User: The target is an ASCH domain-containing protein from Nocardioides: MSDTESLVAAFWEVAKRRARLSSLPGYFGPSALESLAPPAWSFGDSADGEALLTELLASGSLTSEVPLSDYTDADEALPETGTLGILLDGAGAPVALVVTDEVQVSTAAAGETVSETLRVVYRA

The starting nanobody, numbered sequentially along its chain, is: QVQLVESGGGLVQAGGSLRLSCAASRSVPRVHKMGWYRQAPGKQRELVADISRRGRINYADSVKGRFTIARDNAKNTAYLQMNSLKPEDTAVYYCNARLKHPFSYNLWGQGTQVTVSS

Predicted starting complex, target first:
Amino acid sequence: MSDTESLVAAFWEVAKRRARLSSLPGYFGPSALESLAPPAWSFGDSADGEALLTELLASGSLTSEVPLSDYTDADEALPETGTLGILLDGAGAPVALVVTDEVQVSTAAAGETVSETLRVVYRA
Amino acid sequence: QVQLVESGGGLVQAGGSLRLSCAASRSVPRVHKMGWYRQAPGKQRELVADISRRGRINYADSVKGRFTIARDNAKNTAYLQMNSLKPEDTAVYYCNARLKHPFSYNLWGQGTQVTVSS
């Protein structure tokens, strides 16, 4: 087990007890709570990534809007409401449990866009 | 920290050509789309061209037929060949990399000046 995996597992044990996961919109059951930590990820080690992490932690949420073609060109599924993740900082340390709070497809003059809102559920 | 680094800008006469390059300072996984935006003084930043990992390309109408974008997925490097340059192409050109999965966000370069004299 890598050091990151160990840190994520420890973070998850605390987060799943402190967070009210059953009350999250789109959350579909306790099985992710009982056996496996959600996937861990980061905004990376860049100035842009640090700014996004800072904004997310300060405001509690972050919204991204991209063309629908970003998904369809790559044959990728849209994000799903209720998907959990463990957010790492640029050094790889877990700092927050986040959820995909909202996913909307909207029509704009230039075509369809996907809006995804990420929300902090628990922070260390 | 990871940075996108542009090169290849400069001063060129109308009708000339320039080739811009953009590379990440370190390997960055999961780069979905790379592209070039430009901003002239007093104007908003606008898309010039972008290219997806699978090779799908978009161009702004103002550059179609004159500019060609390419990328090297292994090196996370994008190139913009700019031919038949016009004074109206004068701007700071910014490299962009869009990261996706699980959440979409952008990396931006610091920009490289392109100046086209008449």

Expert: All structures and outcomes here are computed predictions, and none is confirmed by experiment.

User: In the binder's CDR3, R98 lies against target V66 and forms a salt bridge with D70. Does R98V disrupt association?

Expert: Yes, predicted association is severely disrupted, with no reliable pose. Valine probably fails because it lacks the reach and charge to pair with D70. The starting design remains the reference, the best so far.

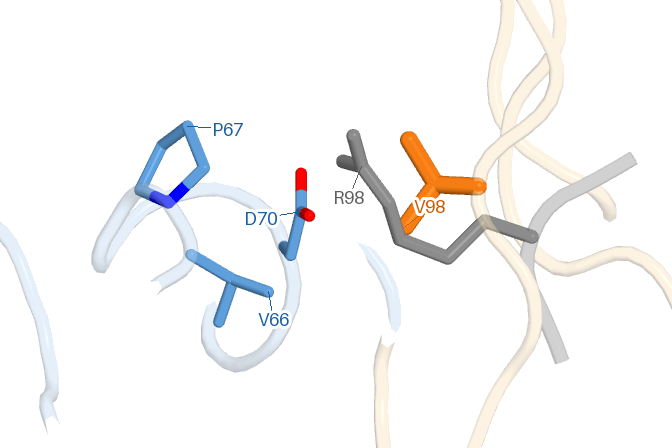
R98V beside target V66, P67 and D70, with the old side chain gray, the new one orange and target residues blue. Here and below, any dashes link polar atoms that lie close in one sampled model; the text counts only contacts that most of the models share.

User: CDR1's K33 also pairs with target D70, and CDR3's S104 makes a backbone hydrogen bond to target S64. Is the K33W/S104N mutant worse at binding?

Expert: Yes, it is predicted to be far worse, and cannot be placed confidently. Losing the salt bridge may matter, but either replacement could be responsible.

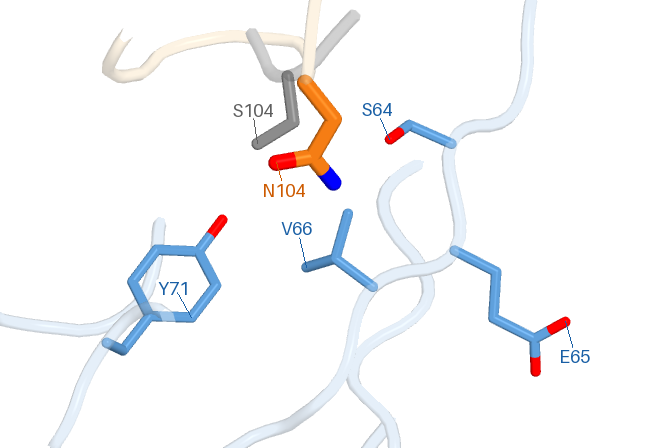
S104N laid onto the earlier pose, near target S64, E65, V66 and Y71.

User: Do K33R and H101V reduce affinity? CDR3's H101 has no consistent target contact.

Expert: No, predicted affinity increases, making this the reference. R33 pairs with both target D70 and D73, while V101 rests against W41. Broader charge pairing and added hydrophobic contact could each contribute.

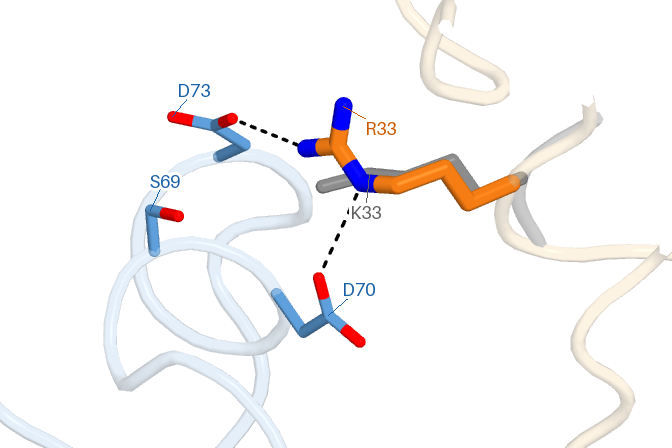
K33R with target S69, D70 and D73.

User: CDR2's S52 grazes target D73, while CDR3's F103 nestles among target W41, F43, L62, T63, S64, E116 and L118. Do S52R and F103V make the binder stickier?

Expert: No, it is modelled as far less sticky, without a dependable pose. Valine probably underfills the phenylalanine's largely hydrophobic site, though R52 may also interfere.

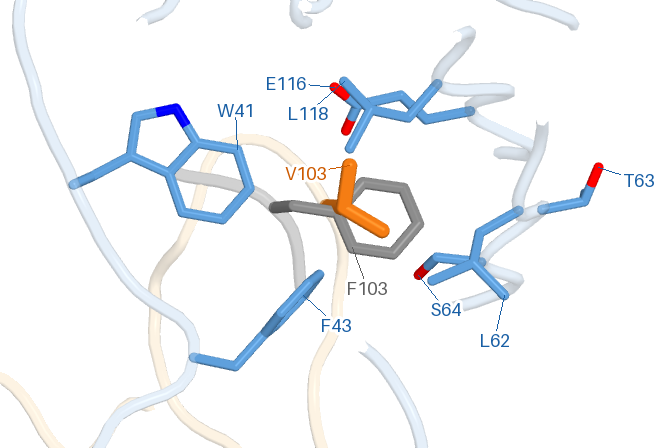
F103V laid onto the earlier pose, among target W41, F43, L62, T63, S64, E116 and L118.

User: CDR2's R53 brushes target A74. CDR3's Y105 contacts target F43 and L52 and hydrogen-bonds to F43's backbone. Do R53A and Y105F disrupt association?

Expert: No, predicted association is promoted, and this becomes the reference. A53 makes no stable contact, while F105 stays against F43 and L52. The ring apparently suffices without its hydroxyl, but the gain could come from either replacement.

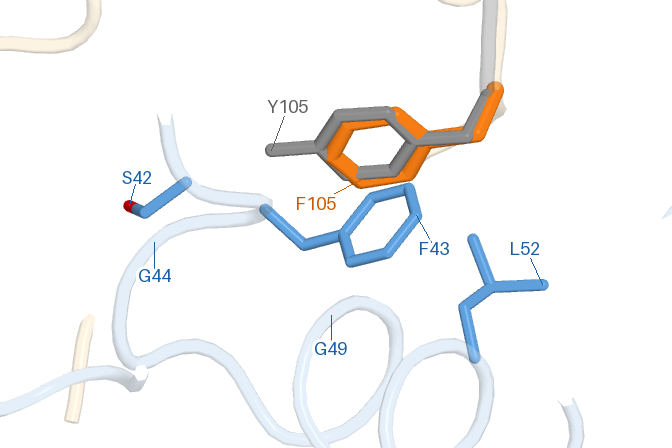
Y105F with target S42, F43, G44, G49 and L52.

User: CDR1's H32 currently hydrogen-bonds to target E76. Is the H32L mutant worse at binding?

Expert: No, it is predicted to be better and takes over as the reference. L32 fits against target D70, Y71 and E76, and binder R30 gains contacts with A74 and E76, although binder R54 and F103 lose their links to D73's backbone and W41, respectively. Leucine plausibly suits the tyrosine ring and the carbon portions of the acidic side chains.

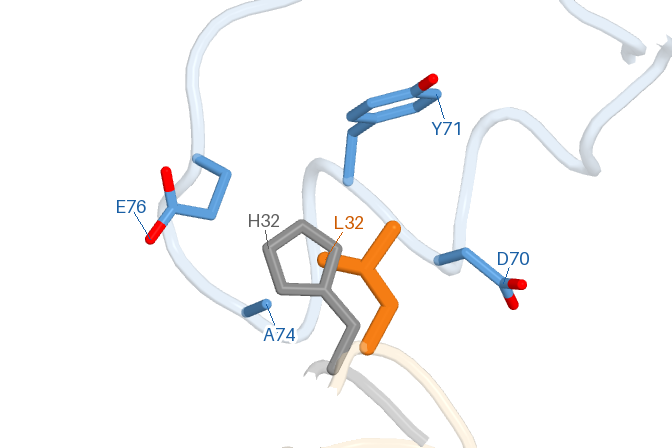
H32L with target D70, Y71, A74 and E76.

User: CDR3's K100 lies along target Y71 and E76, and F103 occupies its hydrophobic site. Do K100N and F103M reduce affinity?

Expert: Yes, predicted affinity falls sharply. N100 only skims Y71, E76 and A77, and M103 loses target F43. Binder Q1 also leaves target D45, S46 and E50. The shorter side chain at 100 and the missing ring at 103 are both plausible causes.

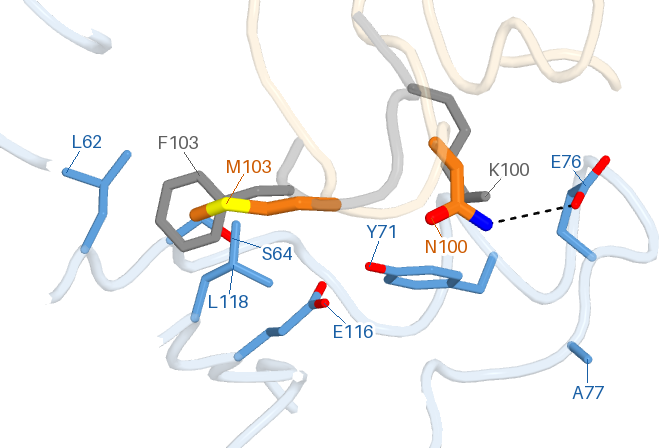
K100N and F103M with target L62, S64, Y71, E76, A77, E116 and L118.

User: CDR1's V28 has no regular target contact. Does V28D make the binder stickier?

Expert: No, it is predicted to be much less sticky. D28 makes no steady contact either, so direct contacts don't explain this. Binder Q1 and R30 lose hydrogen bonds, perhaps because the loop shifts or the acidic target repels the added charge.

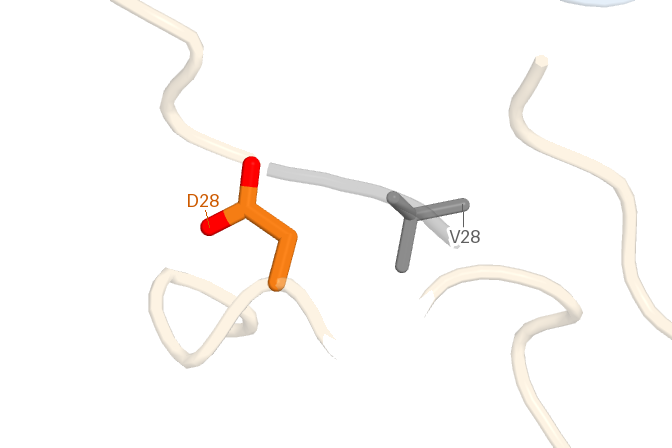
V28D, with the old binder laid onto the new pose and no target residue close enough to draw.

User: CDR1's R30 contacts target A74 and forms a salt bridge with E76, while S104 now hydrogen-bonds to target Y71. Do R30T and S104P disrupt association?

Expert: No, predicted association is essentially unaffected, and the reference stays. T30 hardly reaches E76, and P104 leans on Y71. Binder F105 gains target D48 and G49 while L32 loses Y71 and E76, so gains may offset losses.

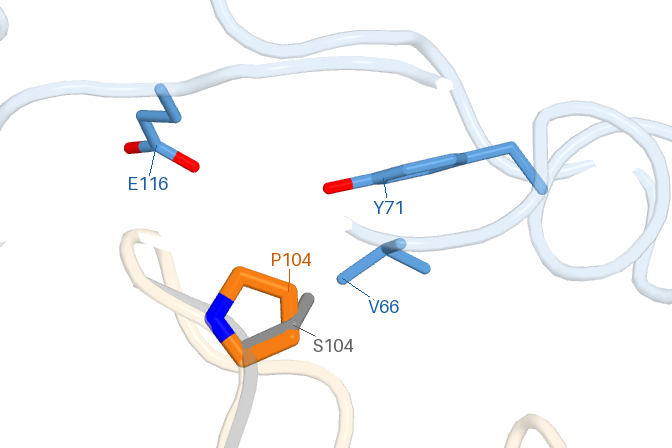
S104P with target V66, Y71 and E116.

User: CDR3's N106 just brushes target D48. Is a mutant combining S104P with N106T worse at binding?

Expert: No, it is predicted to be about equivalent and is not carried forward. T106 remains marginal, and P104 again meets Y71, with the same shifts at F105 and L32. The serine's hydrogen bond seems dispensable.

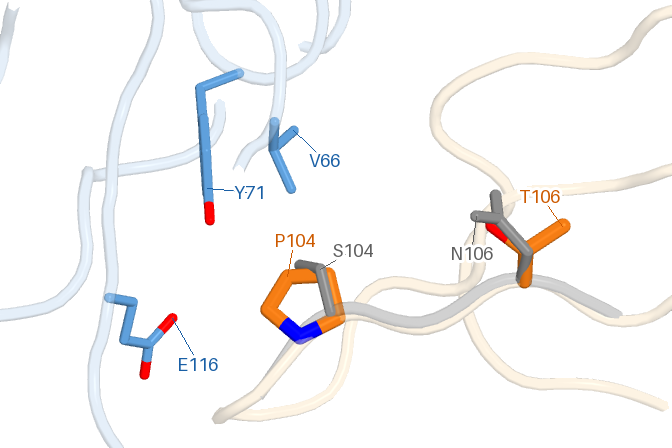
S104P and N106T, with target V66, Y71 and E116.

User: CDR3's L107 rests on target D48, and K100 on Y71 and E76. Do K100L and L107F reduce affinity?

Expert: Yes, computed affinity drops greatly. L100 keeps both neighbors but has no charge to complement E76. F107 moves to target F43 and G44, and binder Q1 loses D45, S46 and E50. Either lost charge or added bulk might be responsible.

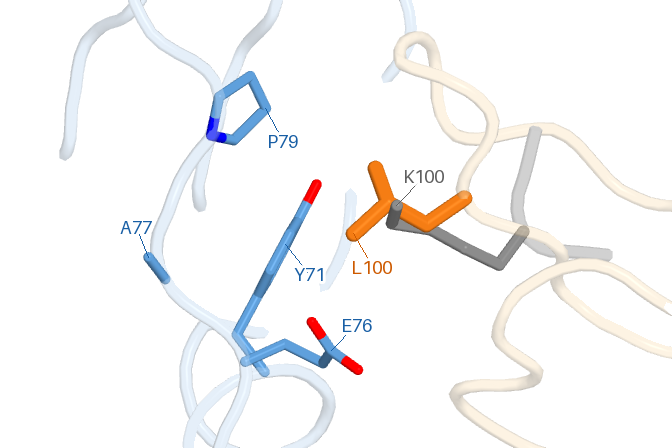
K100L with target Y71, E76, A77 and P79.

User: CDR2's R54 sits against target D73. Does R54A make the binder stickier?

Expert: No, it is modelled as about equally sticky, leaving the reference unchanged. Alanine still touches D73, suggesting that the long charged side chain adds little here.

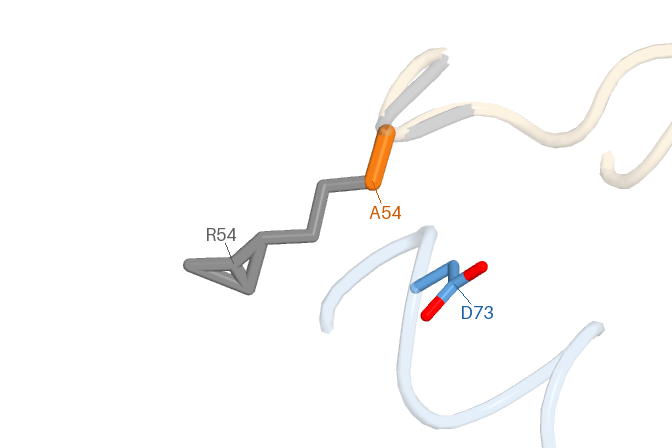
R54A with target D73.

User: R98 still engages target V66 and D70, and K100 lies beside Y71 and E76. Do R98P and K100R disrupt association?

Expert: Yes, predicted association is badly disrupted, and no trustworthy pose emerges. Like valine, proline cannot pair with D70, and it may distort the loop. That could explain the result, so R100's own effect is unknown.

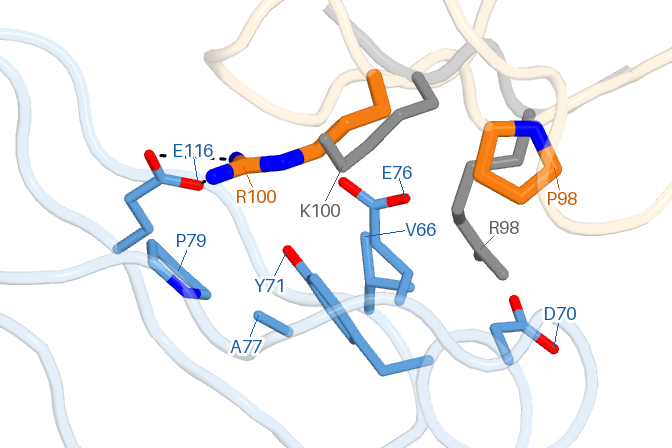
R98P and K100R with target V66, D70, Y71, E76, A77, P79 and E116.

User: Is a mutant with only K100Y, at that same Y71 and E76 contact, worse at binding?

Expert: Yes, it is predicted to be worse. Y100 keeps both contacts, adds target P79 and hydrogen-bonds to A77's backbone, but binder Q1 and R30 lose hydrogen bonds. A slender, positive side chain seems to suit this spot better than a ring with more contacts.

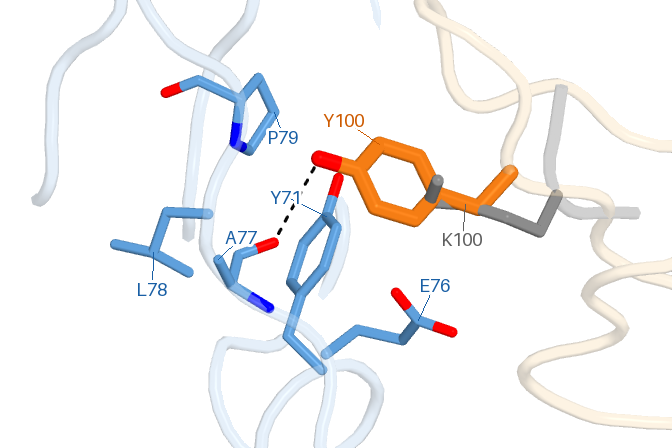
K100Y with target Y71, E76, A77, L78 and P79.

User: N106 grazes target D48, and L107 rests against it. Do N106F and L107F make the binder stickier?

Expert: No, it is predicted to be far less sticky, with no credible pose. Two rings may crowd this polar edge. Both mutants containing L107F fare badly, though neither isolates it.

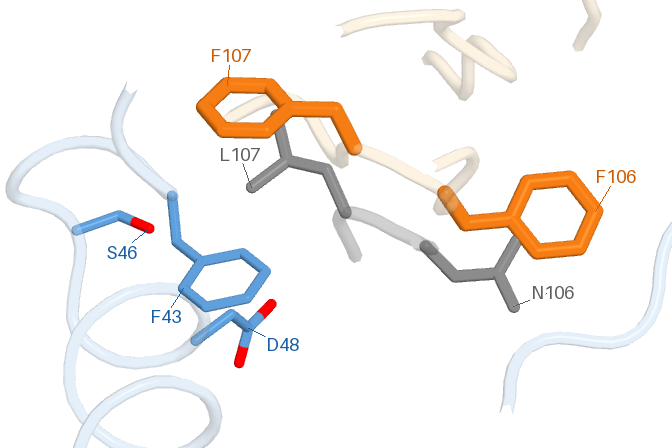
N106F and L107F with target F43, S46 and D48.

User: Which design is best overall, and what does this target want?

Expert: The best carries H32L, K33R, R53A, H101V and Y105F, and is predicted to bind far better than the start: QVQLVESGGGLVQAGGSLRLSCAASRSVPRVLRMGWYRQAPGKQRELVADISARGRINYADSVKGRFTIARDNAKNTAYLQMNSLKPEDTAVYYCNARLKVPFSFNLWGQGTQVTVSS

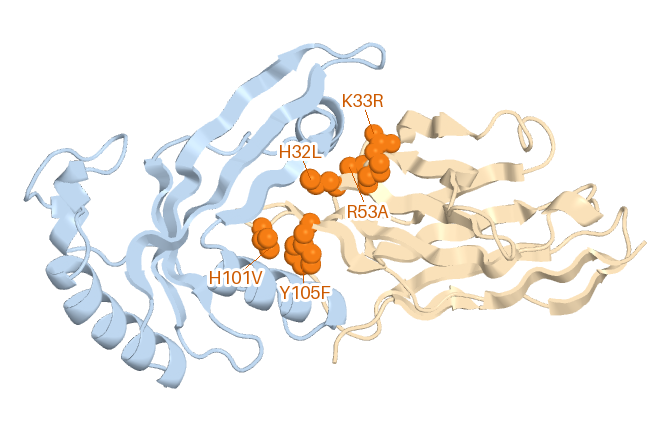
The final complex, with the target pale blue, the binder pale orange and changed side chains as orange spheres.

The predictions favor positive side chains facing the target's acidic patch: binder R98 and R33 at D70, and K100 beside Y71 and E76. They also favor hydrophobic packing, with binder L32 against target Y71, V101 against W41, F103 among F43, L62 and L118, and F105 against F43 and L52. Binder Q1 and L107 cover the edge around target D45 to E50, and Q1's hydrogen bond to E50 is repeatedly lost in poorer mutants.

Binder positions 30, 54 and 104 appear more tolerant. The predictions argue against losing R98, or placing aspartate at 28 or tyrosine at 100. Less certainly, since the evidence comes from paired replacements, they discourage tryptophan at 33, losing the ring at 103 and adding one at 107.